# Side-chain changes in a nanobody against a HAD family hydrolase

Target, a HAD family hydrolase: MARSSRRALVNAQADGWTCVIVTNGRTIQQETKIRNPGLDRLVQGWVVSEAVGHKKPEPEIFQAAAAAVGLPLPGAWVIGDSPHADIAGADALGLRSVWVTDGRPWTQGSYEPTHTAPDVASAINHAIGTRP

Starting nanobody, numbered sequentially along its chain: QVQLVESGGGLVQAGGSLRLSCAASRSTLSLYVVGWYRQAPGKQRELVADIFIFGRTKYADSVKGRFTIARDNAKNTAYLQMNSLKPEDTAVYYCNARDYASSNEDLWGQGTQVTVSS

The two are predicted to dock like this:
């Protein structure tokens, strides 16, 4: 994971945000991807679609993320690079979103992210407001 | 399938302490949000304490500062430490385990009686 992304997660936590990873995939594989680089120490929780029985963009997995950490979902930001899984999911729930572009253009017509950012670190910093 | 077994209830004088245990079989309790509920005669069952998957806890106002929920994942057990007990804490205490995925059924123990005498 990029140093800037680690720093952005540290800043989010210091600013009082609860960061939760929401991922589609198999539990063992996804937990390995979280634990091996030490991301488990930089986020406050995670949910995996195999364990939940629902995947992004279904509202149930986002609701499960909030339930897993014991916080309400309204007011959350969804940050992700998938128009369908992340941004459509956020839109369906009325949640704010930041789409991580990685240099790609937005091509969806029926929904839009709240904001775009070129990378994960910029997206996190936007969501938390990057207030000094 | 998964069974929750409570233990540690009993009769105690006001001001005393008890520690309730909730042990799970055939499943990994660390995958659940664990709660303690209580029901006094003639009253609705009420939440006492929750411990969430990643360690955050919540308490009913009536028990804050007196009760502590914890889990020991190595022993597959959750605990409710109850200090400074009052007669109004008298109830049957139930362990509950909730899959955070909402589509799965809650698991309930059979309950353990706590009686606090004045």
């Amino acid at each position: 994971m990029a140093r800037s992304s680690r720093r952005a997660l540290v800043n989010a936590q210091a600013d009082g945000w609860t960061c939760v990873i929401v991922t589609n995939g198999r539990t063992i594989q996804q937990e390995t991807k979280i634990r091996n680089p030490g991301l488990d120490r930089l986020v406050q929780g995670w949910v995996v679609s195999e364990a939940v029985g629902h995947k992004k963009p279904e509202p149930e997995i986002f609701q499960a993320a909030a339930a897993a950490v014991g916080l309400p979902l309204p007011g959350a930001w969804v940050i992700g690079d998938s128009p369908h899984a992340d941004i459509a999911g956020a839109d369906a729930l009325g949640l704010r979103s930041v789409w991580v572009t990685d240099g790609r253009p937005w091509t969806q017509g029926s929904y839009e992210p709240t904001h775009t950012a070129p990378d994960v670190a910029s997206a996190i910093n936007h969501a938390i407001g990057t207030r000094p | 399938q998964v069974q929750l077994v409570e233990s540690g209830g009993g009769l105690v004088q006001a001001g005393g302490s008890l520690r309730l245990s909730c042990a799970a079989s055939r499943s990994t309790l660390s995958l659940y949000v664990v709660g303690w509920y209580r029901q006094a005669p003639g009253k609705q069952r009420e939440l006492v304490a929750d411990i969430f998957i990643f360690g955050r806890t919540k308490y009913a106002d009536s028990v804050k500062g007196r009760f502590t929920i914890a889990r020991d994942n190595a022993k597959n057990t959750a605990y409710l430490q109850m200090n400074s007990l009052k007669p109004e804490d008298t109830a049957v205490y139930y362990c509950n385990a909730r899959d955070y995925a909402s589509s799965n059924e809650d698991l309930w123990g059979q309950g353990t009686q706590v009686t606090v005498s004045s």

Every structure and effect on binding described here came from computation, not from experiment.

## 1. F52Y

Changing F52 to tyrosine in the nanobody's CDR2 was predicted to diminish binding. Tyrosine keeps the aromatic ring and adds a polar hydroxyl. Neither version had a reliable placement on the target, so the loss could not be traced to a contact. The starting sequence remained the working design.

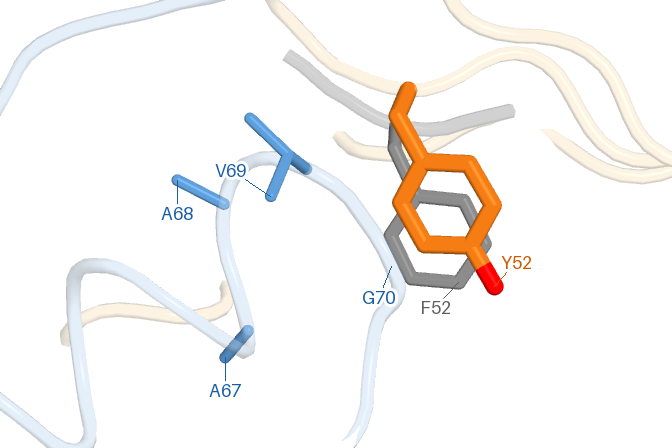
F52Y near target residues A67, A68, V69 and G70, with the old side chain gray, the new one orange and the target blue. Only one of the repeated predictions is pictured each time, with dashes for its possible hydrogen bonds; a bond that most other predictions lack is treated as absent in the text.

## 2. R56W

With R56W, also in CDR2, predicted affinity fell. A flexible, positively charged side chain had given way to a bulky, neutral ring system. The binding geometry was uncertain before and after, leaving the cause open. R56 was retained.

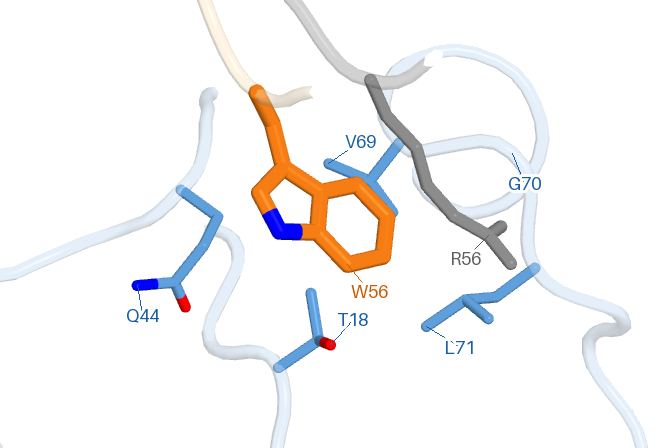
R56W with target residues T18, Q44, V69, G70 and L71.

## 3. F52T

The design carrying F52T was predicted to bind worse. Threonine is small and polar, with much less surface to bury than phenylalanine, but no dependable model of the complex showed whether that mattered. The change was dropped.

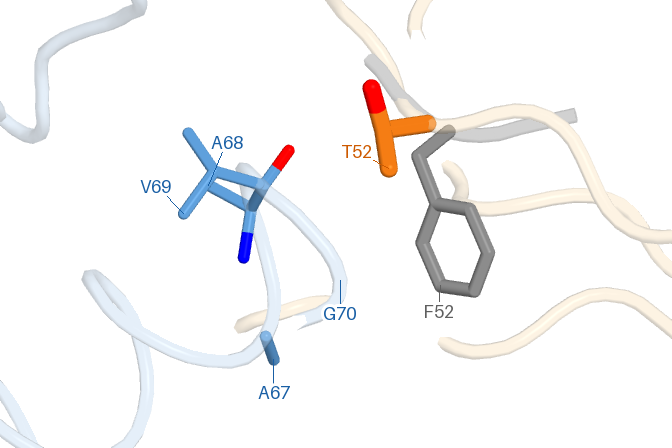
F52T beside the target's A67 to G70.

## 4. F52I

F52I weakened the modelled interaction and was set aside. Isoleucine preserves hydrophobic character while replacing a flat ring with a branched chain. Hydrophobicity alone therefore seemed insufficient here, although the nanobody's position remained unresolved.

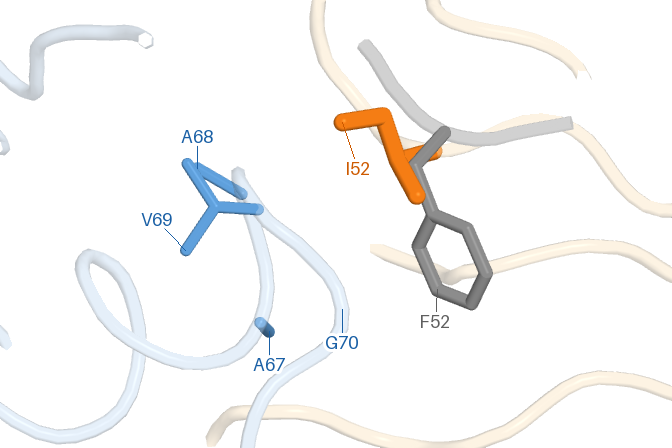
F52I and target residues A67, A68, V69 and G70.

## 5. Y100W

In CDR3, Y100W was predicted to diminish binding. Tryptophan is also aromatic, but it is larger and places its hydrogen-bond donor differently. With neither design docked convincingly, no particular contact could be blamed. Y100 stayed.

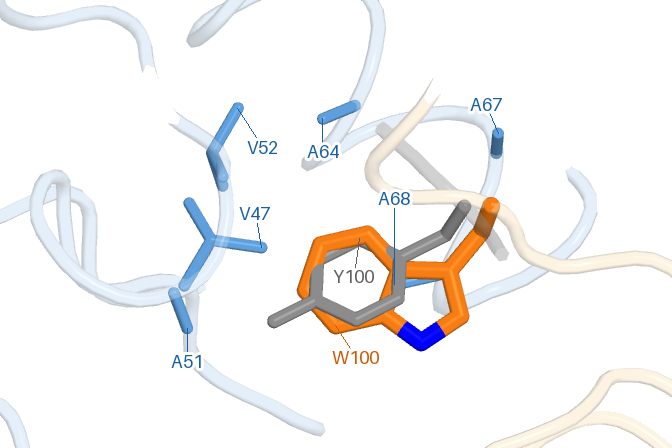
Y100W with target residues V47, A51, V52, A64, A67 and A68.

## 6. F54N

Predicted affinity fell when F54 in CDR2 became asparagine. The change exchanged a large nonpolar ring for a short amide, which is costly to bury without hydrogen-bond partners. That explanation was only a possibility, since both placements were uncertain. The working design kept F54.

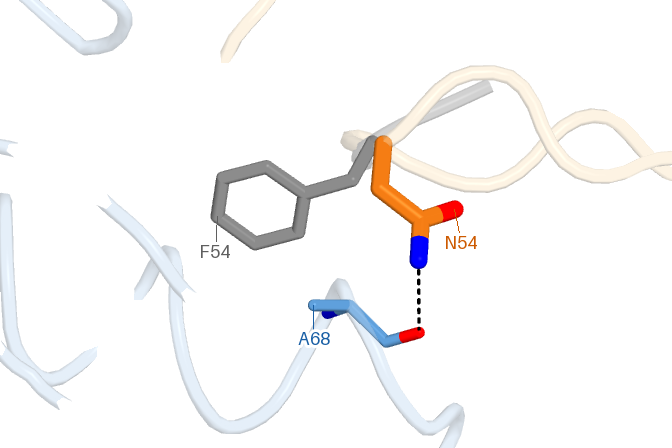
F54N near target A68, with the old binder superimposed on the new pose.

## 7. F54V

The F54V design was predicted to bind worse and was discarded. Valine is nonpolar, so polarity could not explain both losses at this position. Valine and asparagine are both smaller than phenylalanine, which hinted at a need for size or aromatic shape, though there were no trustworthy contacts to check.

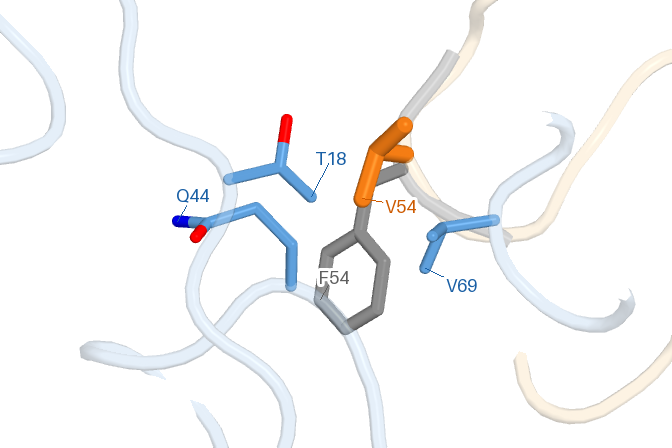
F54V near target T18, Q44 and V69, with the old binder superimposed on the new pose.

## 8. Y100F

After Y100F, the modelled interaction got weaker. Only the hydroxyl had been removed, and the still unsettled complex did not reveal its role. Tyrosine had now fared better than both a larger and a less polar aromatic residue, and the starting sequence was still the working design.

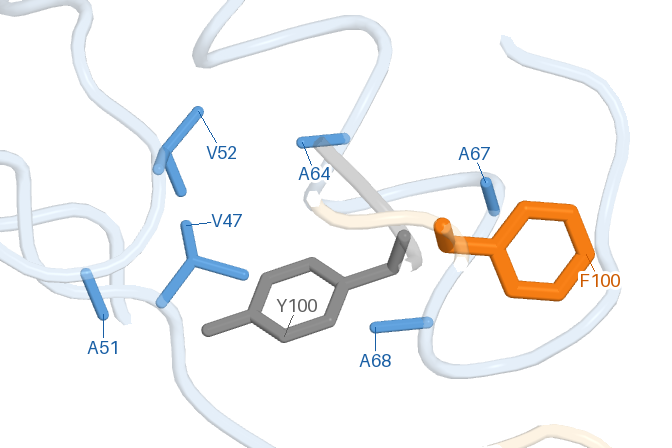
Y100F alongside the target's V47, A51, V52, A64, A67 and A68.

## 9. V33I

V33I, in CDR1, was predicted to boost binding. The nanobody now adopted a well-defined position, in which I33 just grazed the target's helical residue A67. Isoleucine extends valine by one carbon, plausibly enough to reach alanine's small nonpolar side chain. So light a contact might not explain the whole gain, and I33 may also have supported the neighbouring loops. This became the working design.

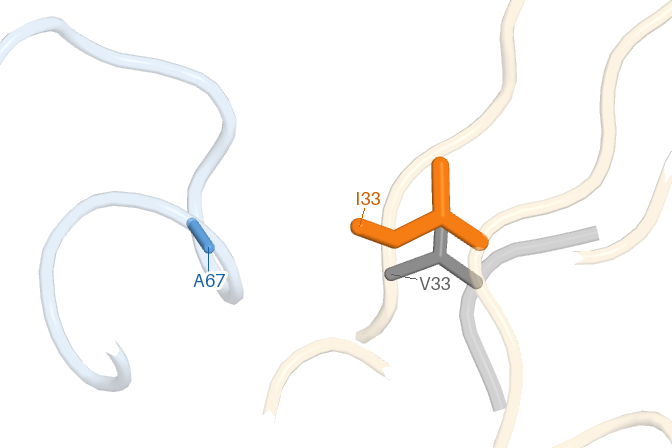
V33I next to target residue A67.

## 10. F52L

With F52L, predicted affinity fell sharply. In the working design, the nanobody's F52 lay against target V69 and G70, where a helix gives way to a loop. With leucine, the complex lost its defined arrangement.

Glycine has no side chain, so it leaves backbone exposed for a flat ring to cover, while the adjacent valine offers nonpolar surface. Leucine probably matched this shape poorly, as isoleucine and threonine may have done. The earlier tyrosine result suggested that even the ring's tip had little tolerance for an added hydroxyl. F52 was kept.

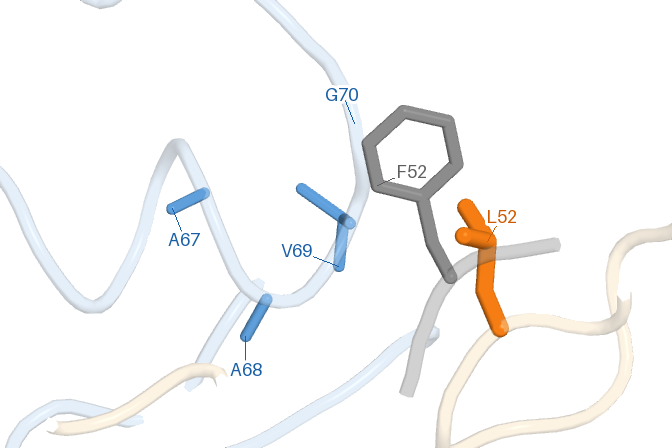
F52L with target residues A67 to G70.

## 11. S103P

The modelled interaction got stronger with S103P in CDR3. Neither serine nor proline made a consistent contact with the target, so direct contacts did not explain the gain. Proline restricts backbone rotation and may have favored a loop shape suited to binding. P103 joined I33 in the working design.

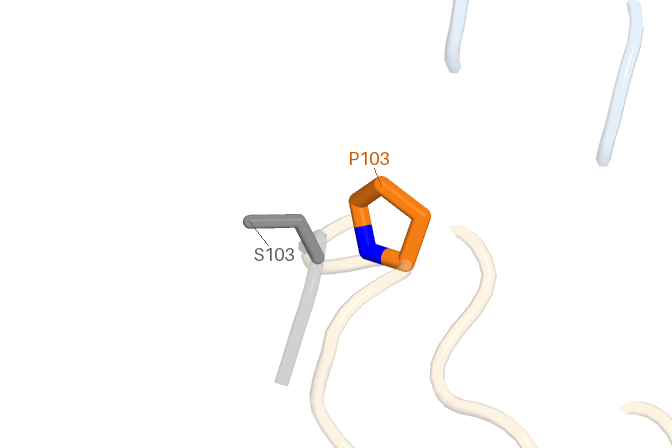
S103P, with no target residue near enough to be drawn.

## 12. R56M

Replacing R56 with methionine was predicted to diminish binding. The nanobody's arginine had donated a hydrogen bond to the backbone of target G70 and rested against L71. Methionine instead touched target T18, Q44 and V69.

Its side chain cannot donate a hydrogen bond, and the new packing apparently did not compensate. Tryptophan, which had also lowered predicted affinity, has a donor but lacks arginine's charge and flexibility. Both results fitted a preference for a long, positive side chain near this loop's backbone. R56 remained.

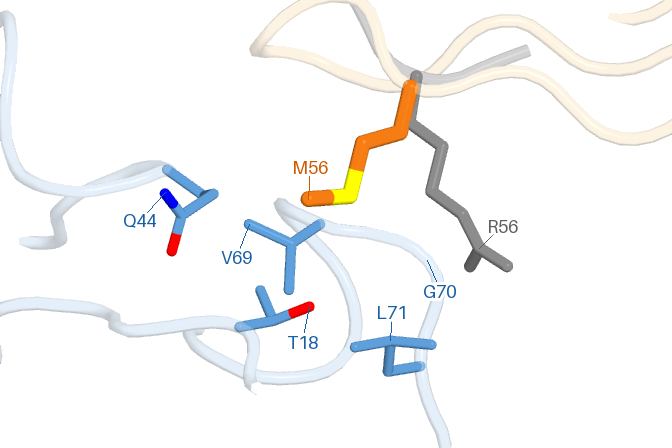
R56M among target residues T18, Q44, V69, G70 and L71.

## 13. F52G

The F52G design was predicted to bind far worse. Glycine removed the entire side chain that had covered target V69 and G70, and no reliable binding position remained. Lost packing was the likely cause, perhaps compounded by a more flexible CDR2. The change was rejected.

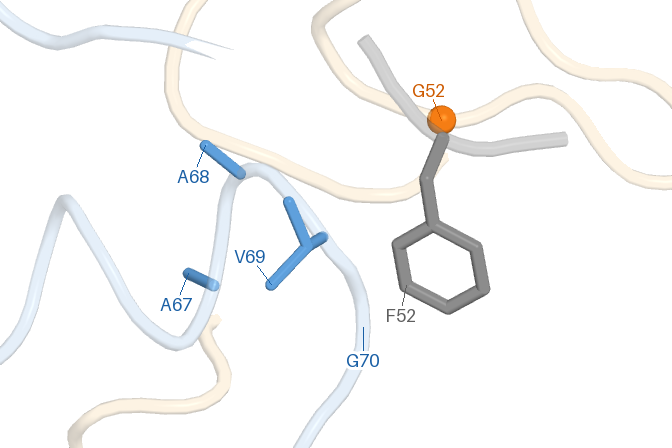
F52G near the target's A67, A68, V69 and G70.

## 14. D99H

Predicted affinity rose with D99H in CDR3. Neither the negatively charged aspartate nor the largely neutral histidine held a lasting contact with the target. Nearby, however, the nanobody's P103 came to rest on target A67, while its Y100 lost contact with that residue.

This exchange suggested an indirect effect through a shift in CDR3, although removing the charge could also have contributed. H99 was carried forward with I33 and P103.

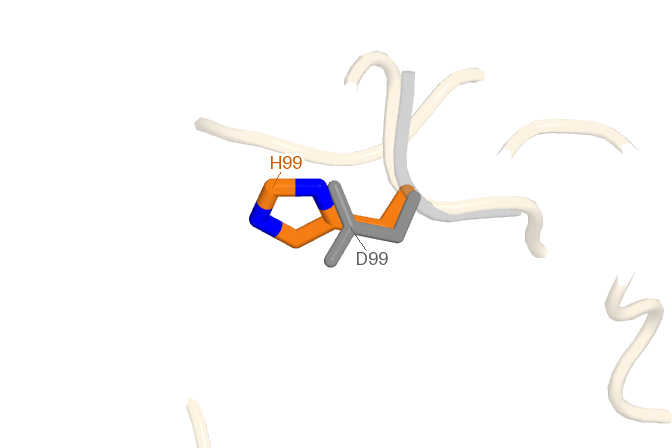
D99H, with no target residue within drawing range.

## 15. F52E

F52E made the modelled interaction much weaker. Phenylalanine's packing against target V69 and G70 gave way to a complex with no dependable geometry. Glutamate lacks the ring and brings a negative charge to a site offering a nonpolar side chain and backbone, probably an unfavorable exchange. The working design was unchanged.

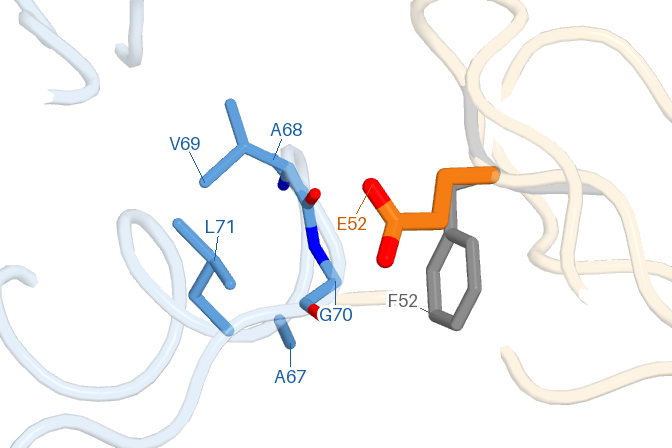
F52E near target A67 to L71, with the variant superimposed on the earlier design's pose.

## 16. I53L

In CDR2, I53L was predicted to boost binding. Isoleucine had packed against the target's helical residue A68. Leucine kept that contact, and its backbone also formed a hydrogen bond with the backbone of A68. Meanwhile, the nanobody's P103 lost its contact with target A67.

The two side chains are isomers, but leucine branches farther from the backbone. Reduced crowding may have let the main chains approach closely enough to bond. L53 was accepted.

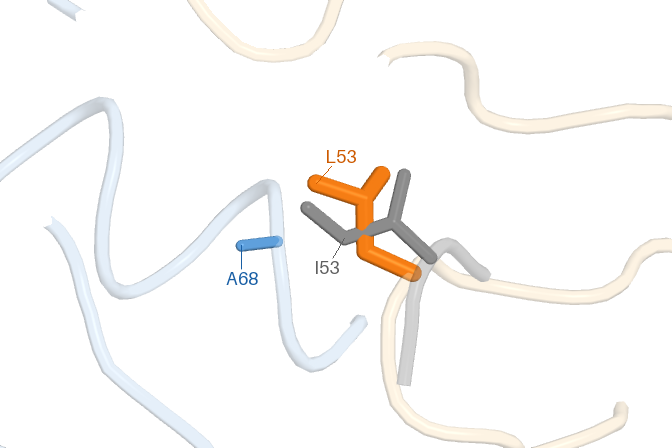
I53L beside target residue A68.

## What the predictions favor at this target

The best design combined V33I, I53L, D99H and S103P. It was predicted to bind far better than the starting nanobody and had a well-defined modelled interface.

Final nanobody: QVQLVESGGGLVQAGGSLRLSCAASRSTLSLYIVGWYRQAPGKQRELVADIFLFGRTKYADSVKGRFTIARDNAKNTAYLQMNSLKPEDTAVYYCNARHYASPNEDLWGQGTQVTVSS

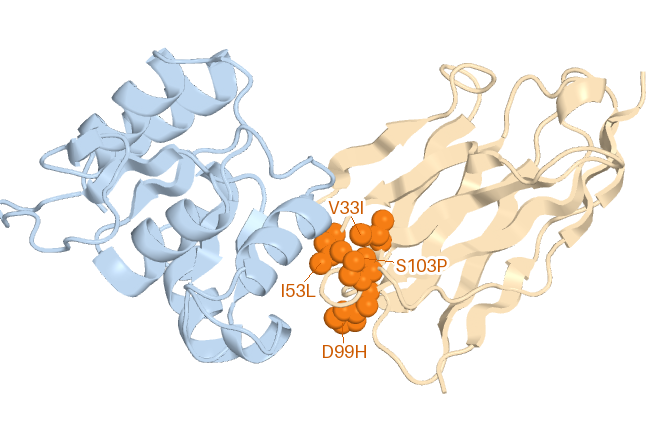
The final complex, with the target pale blue, the nanobody pale orange and the side chains changed from the start shown as orange spheres.

The predictions favored aromatic side chains over a largely nonpolar target surface. The nanobody's F52 covered target V69 and G70, while its F54 lay on Q44, G45, W46 and A68. Its Y100 packed against target V47, V52, A64 and A68, with the neighbouring A101 also touching V52. Every replacement tried at 52, 54 and 100 lowered predicted affinity, although those at 54 and 100 were assessed only before a reliable pose emerged.

Beside the rings, the models preferred aliphatic residues of particular shapes: isoleucine at 33, reaching target A67, and leucine at 53, with packing and a backbone hydrogen bond at target A68. The target's G70 and L71 loop appeared to suit long, positive side chains. In the final model, the nanobody's R56 packed against both residues, and K58, which was never varied, supplied the hydrogen bond to the G70 backbone. Histidine at 99 and proline at 103 were also favored, probably for indirect effects on CDR3.

The predictions argued against shrinking F54, swapping Y100 for another aromatic residue, or replacing R56 with a hydrophobic one. Above all, they favored keeping phenylalanine at 52, where leucine, glycine and glutamate caused the largest predicted losses.